# Shaping a nanobody against a DUF411 protein

A tyrosine on a helix is the landmark of this site, which also includes a phenylalanine, several charged residues and loops bearing cysteine and methionine. The target is a DUF411 domain-containing protein from Alphaproteobacteria, and the binder is a 121-residue nanobody.

Target sequence: MQIDRRAVLVAIGAAVAIGGRGRAEDKPLVTVYKDPSCDCCDAWIGHIEGAGFPTKVVQTAGMSELKFNLRVPYTVRACHTAIVADYLVEGHVPAEAIVRLLAEKPVLKGGLAVPGMPVGSPGMEMPGTAPEEYDVLLFGDGEPRRFMRFRGGERI

Starting nanobody: QVQLVESGGGSVQAGGSLRLSCAASGVTSSISDMGWFRQAPGKQREFVAAIIVRSGITYYADSVKGRFTITRDNAKNTMYLQMDSLKPEDTAVYYCNAEAWDSGGGLYHYWGQGTQVTVSS

In silico complex, binder last:
């Protein structure tokens, strides 16, 4: 890089590597466990990557066993299960909720869930169909409780 | 499409035993796990026990560990719940459940009609 005034004053000054490195350290890896045939899981992963999270995908036919072993409560189960910074993320959780979770850093053995597959949640967009309202639940410290509420991809 | 039919409910005195059965029919090859849930009047439906079809590994709610045993007969696609040392607190409608994954990766729950278990003191 030259001592380009624009690159020095606007980009960094001297810039640069901050962006790339900062992004890697700003958002932790999201490890996603999914059934090989889950297309809506893949769509959700796209939303998470679009929000700047690096992802790792682990395909398994043993999703039910995984959820029991990770202690995902039956009442909050969805199609896929992810792990981020030692928190669980169950189902079509909006990236905004994950960002808030990681900022708050609650002390618990659990995480966030969107039970089922609500229409309009990230990865469940259905053209021509009105999006559902749904809760993002926090679990792992007592009974699951509302953490945030959304209509489709928008917080309400 | 999975159909579940429960049987074996009834009335018993505290300390007694009952055995529930849940027969699965239809597209049973898609079932990943089967389980029992119960709902007492005025309460939420709660998990009781589950068995993973592929591995045979079992899971129990804390309130029933050591008293209830879940088993499955793979050849008959039938799940059983042996309930021993029954308490009045076990009084509820018991529901059979199956979780199944479709070809698109969606998770589906199938429920039986429920069977009443009444434990009198």
């Amino acid at each position: 890089m030259q001592i380009d005034r624009r690159a020095v004053l606007v980009a960094i000054g001297a810039a640069v590597a901050i962006g790339g490195r900062g992004r890697a350290e700003d958002k932790p890896l999201v490890t996603v466990y999914k059934d090989p045939s889950c297309d809506c899981c893949d769509a959700w992963i796209g939303h998470i990557e679009g929000a700047g999270f690096p992802t790792k995908v682990v395909q398994t036919a043993g999703m039910s066993e995984l959820k029991f072993n990770l202690r995902v409560p039956y009442t909050v189960r969805a199609c896929h299960t992810a792990i981020v910074a030692d928190y669980l993320v169950e189902g079509h959780v909006p990236a905004e909720a994950i960002v808030r979770l990681l900022a708050e850093k609650p002390v618990l053995k659990g995480g966030l869930a969107v039970p089922g597959m609500p229409v309009g949640s990230p990865g469940m967009e259905m053209p021509g169909t009105a999006p559902e309202e749904y809760d993002v639940l926090l679990f792992g410290d007592g009974e699951p409780r509302r953490f945030m509420r959304f209509r489709g991809g928008e917080r309400i | 499409q999975v159909q579940l039919v429960e049987s074996g409910g009834g009335s018993v005195q505290a300390g007694g035993s009952l055995r529930l059965s849940c027969a699965a029919s239809g597209v049973t090859s898609s079932i990943s796990d089967m389980g029992w849930f119960r709902q007492a009047p005025g309460k939420q439906r709660e998990f009781v026990a589950a068995i993973i079809v592929r591995s045979g590994i079992t899971y129990y709610a804390d309130s029933v560990k050591g008293r209830f045993t879940i088993t499955r007969d793979n050849a008959k696609n039938t799940m059983y719940l042996q309930m021993d040392s029954l308490k009045p607190e076990d009084t509820a409608v018991y529901y059979c459940n199956a979780e199944a994954w479709d070809s698109g990766g969606g998770l589906y729950h199938y429920w039986g009609q429920g069977t009443q278990v009444t434990v009198s003191s």

All structures here, and the direction of every shift in binding, come from computation and have not been checked by experiment. Numbering is sequential along each chain and follows no antibody scheme. Each round makes changes to the best nanobody so far, the template, and is compared with it.

## The CDR loops and the rim of the site

Round 1 makes Thr28Ile in CDR1 and Gly106Pro in CDR3. Thr28 has no lasting target contact, and Gly106 grazes target Met117. The pair is predicted to impair binding. No reliable complex emerges, so the cause is unclear.

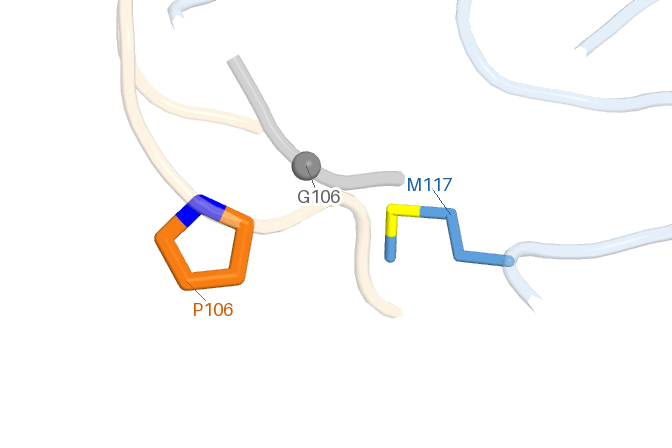
Gly106Pro overlaid on the template's pose near Met117, with the old residue gray, the new one orange and target residues blue. In every panel, a dashed line is a polar contact in that particular model; the text counts only contacts that most of the models share.

Round 2 tries Gly104Leu and His109Met in CDR3. Gly104 shares a backbone hydrogen bond with target Asp39, and His109 rests against target Tyr74. The predicted effect is negative, and the pose is uncertain. Leucine may crowd the close backbone approach, though methionine could also be responsible.

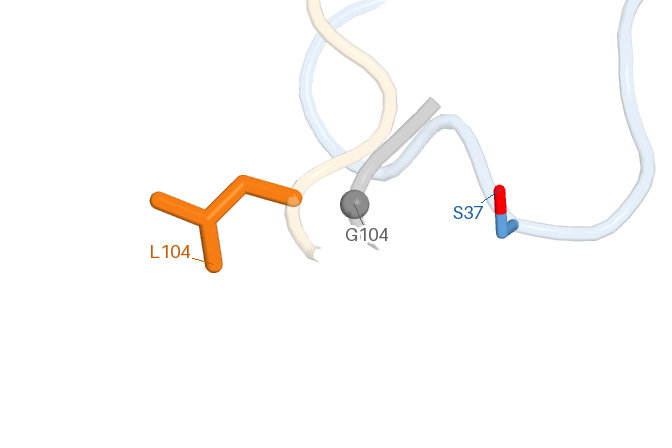
Gly104Leu beside target Ser37.

Round 3 moves to CDR2 with Ser55Leu and Tyr59Asn. Ser55 brushes target Glu65, while Tyr59 lies against target Phe68 and hydrogen-bonds to target Asn69. This is predicted to be damaging, with no dependable placement. Asparagine probably cannot cover Phe68 as a ring does.

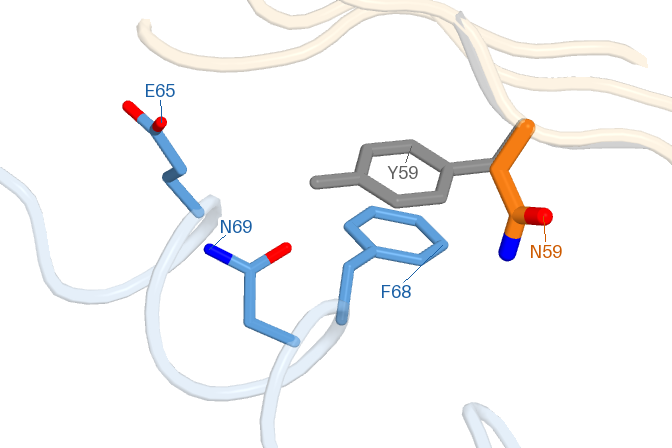
Tyr59Asn overlaid on the template's pose, with target Glu65, Phe68 and Asn69.

Round 4 combines Ser32Leu, replacing a CDR1 hydrogen bond partner of target Ser64, with Gly104Tyr at the backbone link to target Asp39. Binding is predicted to suffer. The model cannot settle on a pose, perhaps because both changes add bulk at close polar contacts.

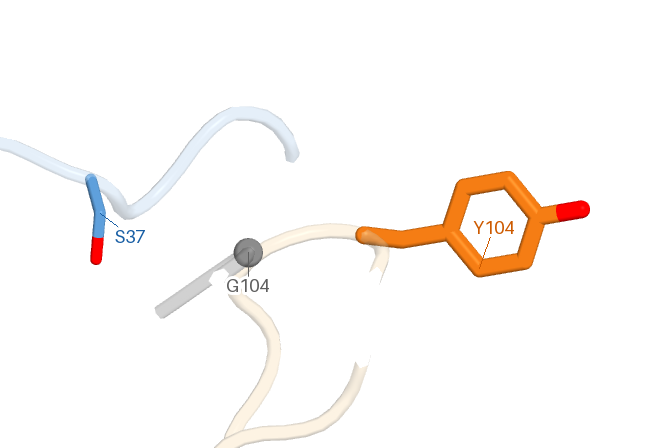
Gly104Tyr beside target Ser37.

Round 5 introduces Asp33Tyr and Tyr59Trp. Asp33 in CDR1 touches and hydrogen-bonds to target Ser64, and Tyr59 meets target Phe68 and Asn69. The predicted effect is negative, again without a trustworthy complex. The larger rings may not fit, and both original hydrogen-bonding groups are gone.

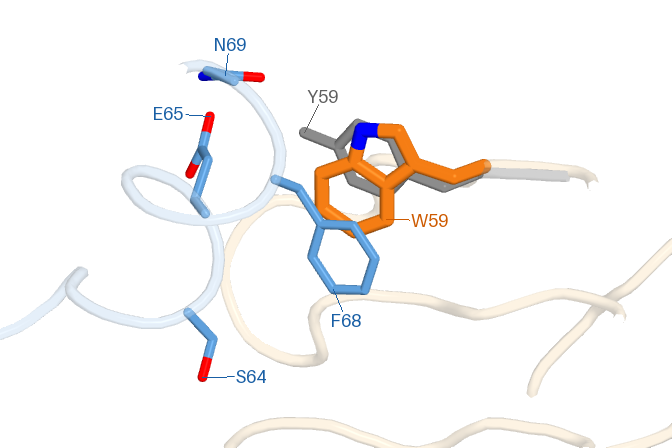
Tyr59Trp overlaid on the template's pose, with target Ser64, Glu65, Phe68 and Asn69.

Round 6 pairs Arg54His in CDR2 with Leu107Val in CDR3. Arg54 skims target Gly62, and Leu107 leans on target Ala78. These changes are predicted to impair binding and leave the pose in doubt. Shorter side chains may simply fall short of the surface.

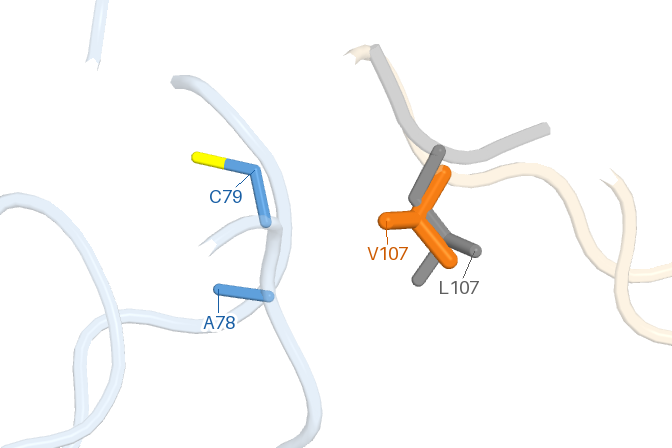
Leu107Val near target Ala78 and Cys79.

## CDR3, from its tip to its base

Round 7 makes Gly104Ser and His109Arg, at the positions touching target Asp39 and Tyr74. The combination is predicted to improve binding and becomes the template. Yet Ser104 only grazes target Ser37 and Asp39, and Arg109 has no steady partner.

Elsewhere, binder Asp33 gains a salt bridge to target Arg77, and framework Phe47 meets target Tyr74 and Thr75. Binder Phe37 leaves Tyr74, Ser32 loses its hydrogen bond to target Ser64, and Asp33 fits less closely against that serine. The benefit may come from this resettling, but neither change can be credited alone.

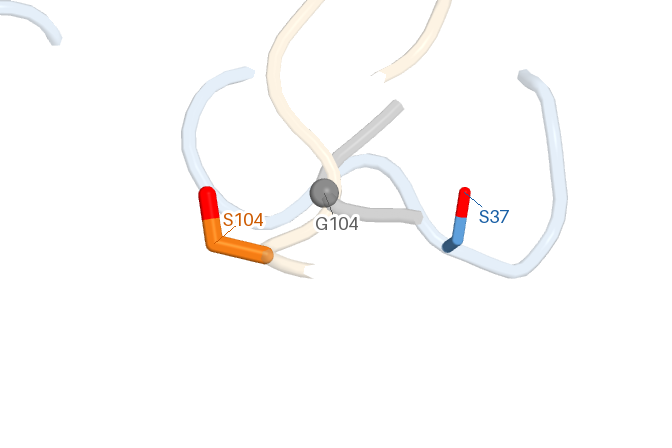
Gly104Ser beside target Ser37.

Round 8 tests Arg54Gly and Trp101Tyr. Arg54 now forms a salt bridge with target Glu65, and Trp101 in CDR3 nestles against target Asp35, Cys38 and Cys79. The predicted effect is strongly negative, with no credible pose. Removing a charge pair while shrinking a broad ring plausibly weakens separate anchors.

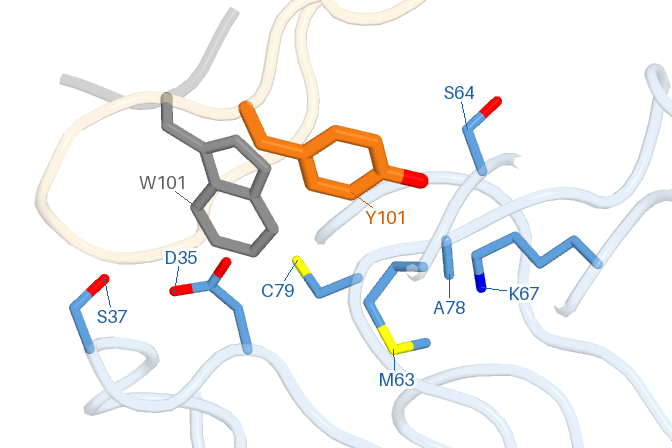
Trp101Tyr among target residues including Asp35, Met63 and Cys79.

Round 9 brings Glu99Leu and Gly106Pro to CDR3, where neither old residue holds a steady contact in this template. The pair is predicted to be highly advantageous and is carried forward. Leu99 sits against target Tyr74 and Arg77, and Pro106 against target Met117. Binder Phe37 engages target Tyr74 and Thr75, and Ile52 meets target Phe68, while Phe47 releases Thr75 and Trp101 releases Cys38.

Leucine likely suits the aromatic surface better than an unpaired carboxylate, and proline may stiffen the loop. The same proline was in round 1's losing pair, so its partner change or the surrounding sequence seems to matter.

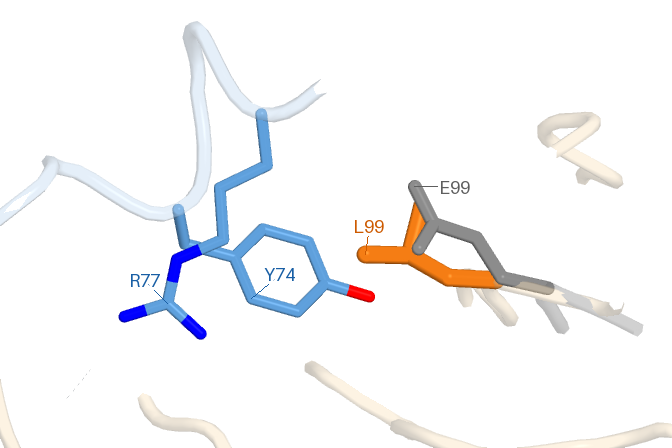
Glu99Leu with target Tyr74 and Arg77.

Round 10 applies Arg54Lys and Arg109His. Arg54 lightly touches target Ala61, Gly62 and Glu65, while Arg109 now hydrogen-bonds to the target backbone at Tyr74, Thr75 and Arg77. Binding is predicted to be severely impaired, and the placement is unreliable. Histidine probably lacks the reach to replace arginine's network.

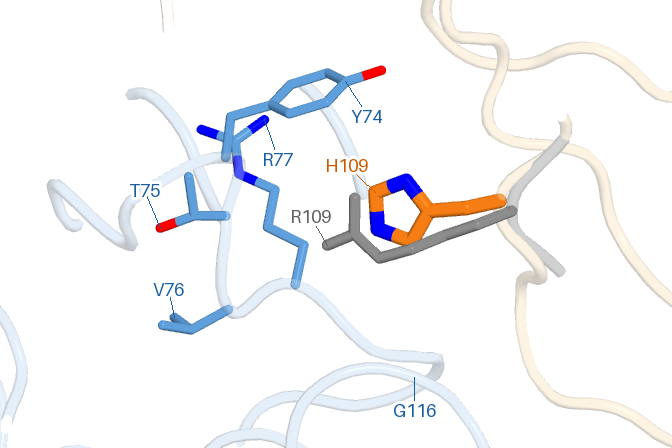
Arg109His overlaid on the template's pose, with target Tyr74 through Arg77 and Gly116.

## The polar edges and the Tyr74 patch

Round 11 makes Ser55Gly and Ser104Asn. Ser55 now sits against target Glu65 and hydrogen-bonds to it, and Ser104 has the backbone bond to target Asp39. This is predicted to be very damaging, with no convincing complex. Glycine removes the hydroxyl near Glu65, and asparagine may crowd the CDR3 tip.

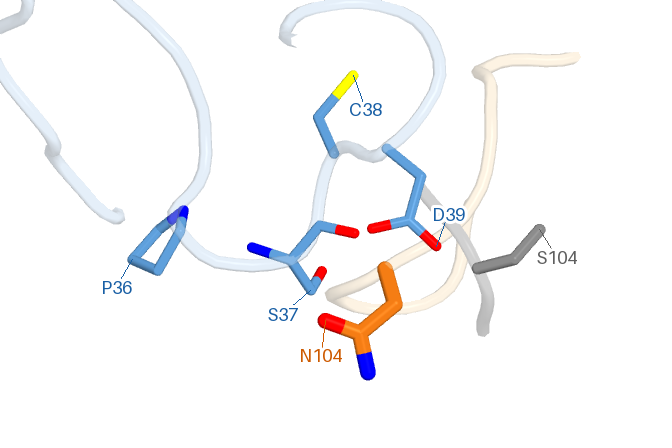
Ser104Asn overlaid on the template's pose, with target Pro36 through Asp39.

Round 12 combines Tyr59Asp with Asn97Val in CDR3. Tyr59 spans target Phe68 and Tyr74 and hydrogen-bonds to target Arg77, while Asn97 both touches and hydrogen-bonds to Tyr74. The predicted effect is sharply negative. Asp59 retains only Phe68, Val97 touches Tyr74 without a hydrogen bond, and binder Arg109 loses its bond to target Thr75. The patch appears to need polar partners as well as nonpolar cover.

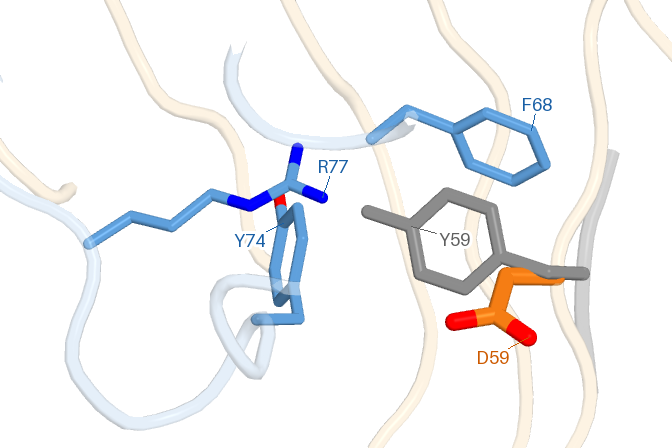
Tyr59Asp with target Phe68, Tyr74 and Arg77.

Round 13 tries Arg54Leu and Leu99Ile. Arg54 skirts target Ala61, Gly62 and Glu65, and Leu99 contacts target Tyr74 and Arg77. The changes are predicted to impair binding greatly. Leu54 finds no steady partner, and Ile99 keeps only Tyr74. Binder Ser103 gains a backbone hydrogen bond to target Ser37, but Arg109 again loses Thr75. Either the missing charge near Glu65 or isoleucine's earlier branching could be responsible.

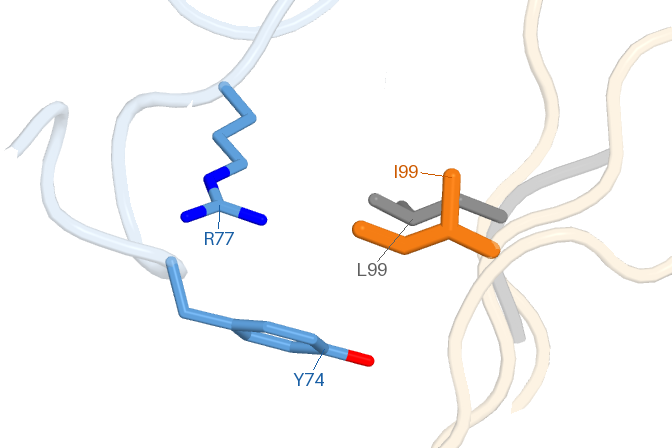
Leu99Ile with target Tyr74 and Arg77.

Round 14 makes Arg54Thr, at the edge near target Glu65, and Arg109Val, where arginine holds the target backbone at Tyr74, Thr75 and Arg77. The pair is predicted to be heavily damaging, and no secure pose results. Valine's side chain cannot donate hydrogen bonds, a likely contributor.

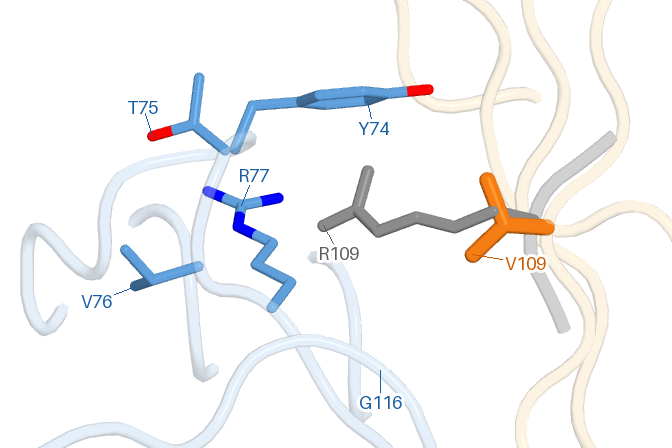
Arg109Val overlaid on the template's pose, with target Tyr74 through Arg77 and Gly116.

Round 15 revisits Thr28Ile alongside Ser104Gly. Thr28 has no steady contact, and Ser104 bonds through its backbone to target Asp39. The predicted effect is positive, and this becomes the template. Ile28 also lacks a steady partner, Gly104 keeps the backbone bond, and binder Leu99 loses contact with target Arg77. These contacts do not explain the gain, though glycine may let the loop turn more easily.

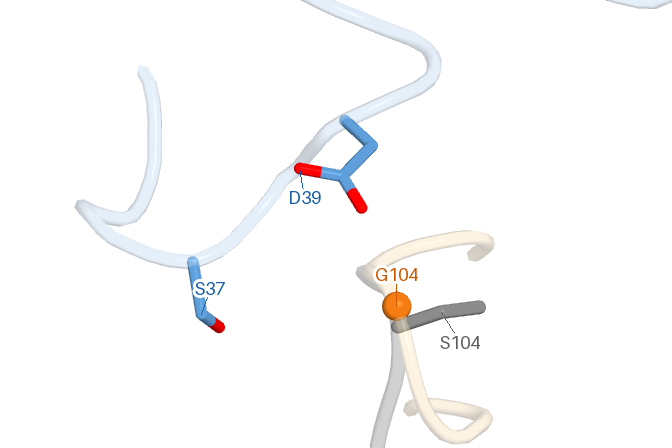
Ser104Gly with target Ser37 and Asp39.

Round 16 introduces Gly35Glu in CDR1 and Leu99Phe. Gly35 just reaches target Tyr74, and Leu99 rests against it. Binding is predicted to be much worse, with an unresolved pose. Added bulk and charge probably overfill the space around the tyrosine.

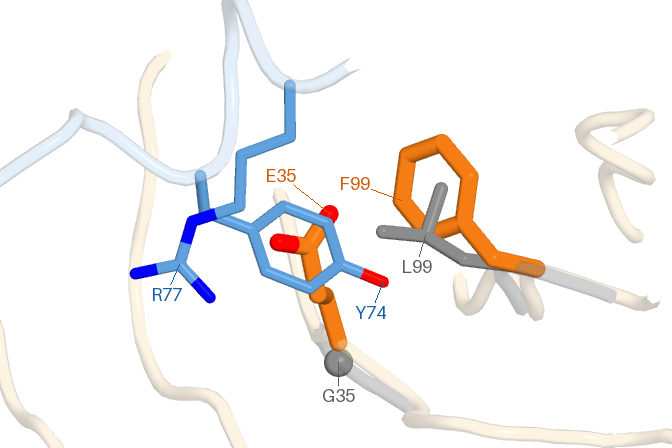
Leu99Phe and Gly35Glu overlaid on the template's pose, with target Tyr74 and Arg77.

Round 17 makes Asn97His and Arg109Lys. Asn97 touches and hydrogen-bonds to target Tyr74, and Arg109 bonds to the target backbone nearby. The predicted effect is strongly negative. His97 preserves both interactions, but Lys109 merely brushes target Thr75, Arg77, Pro115 and Gly116. Binder Ile52, Trp101 and Pro106 also lose target Phe68, Met63 and Cys40, respectively. This suggests that positive charge alone cannot replace arginine's branched hydrogen bond donor, although histidine may contribute to the loss.

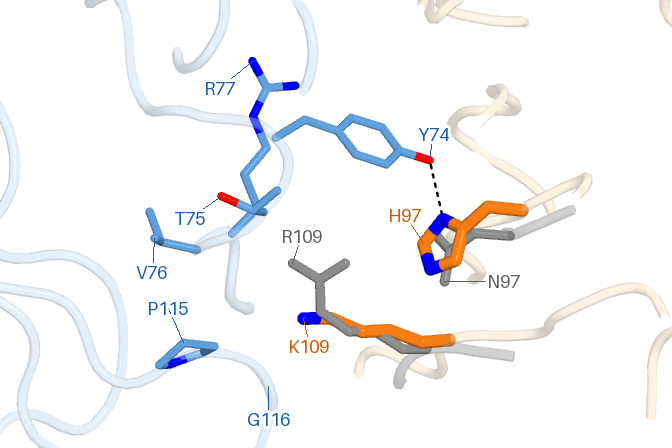
Arg109Lys and Asn97His with target Tyr74 through Arg77, Pro115 and Gly116.

## The whole interface

The best design comes from round 15 and carries Thr28Ile, Glu99Leu, Gly106Pro and His109Arg, with position 104 back to glycine. It is predicted to bind far better than the start, and its interface is modelled with confidence.

Best nanobody: QVQLVESGGGSVQAGGSLRLSCAASGVISSISDMGWFRQAPGKQREFVAAIIVRSGITYYADSVKGRFTITRDNAKNTMYLQMDSLKPEDTAVYYCNALAWDSGGPLYRYWGQGTQVTVSS

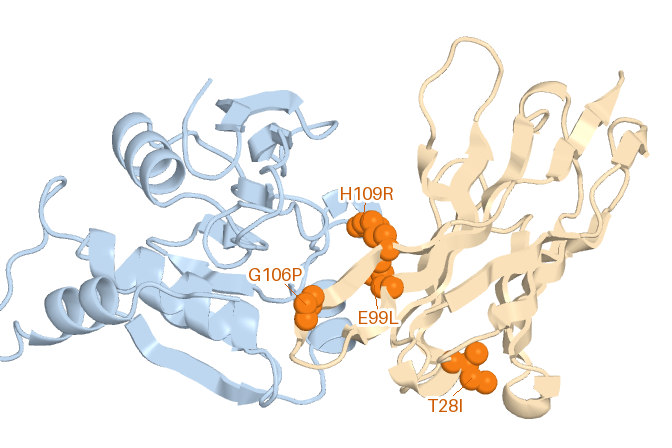
The final complex, with the target pale blue, the binder pale orange and side chains that differ from the start as orange spheres.

Because changes came in pairs, individual preferences remain inferences. The predictions favor enclosing target Tyr74 with binder Phe37, Phe47, Ala50, Tyr59 and Leu99, with Asn97 supplying a hydrogen bond and Gly35 leaving room. Binder Ile52, Ile57 and Tyr59 cover target Phe68.

Around that core, they favor arginine at binder position 109 for the target backbone, Asp33 for target Ser64 and Arg77, and Arg54 and Ser55 for target Glu65. Along CDR3, the favored set is a broad Trp101 against target Asp35, Met63 and Cys79, a minimal Gly104 at target Asp39, Pro106 against target Cys40 and Met117, and Leu107 against target Ala78 and Cys79.

The predictions argue against anything larger than serine at binder position 104, crowding target Tyr74, replacing binder Tyr59 or Trp101, and shortening either Arg54 or Arg109, even to lysine.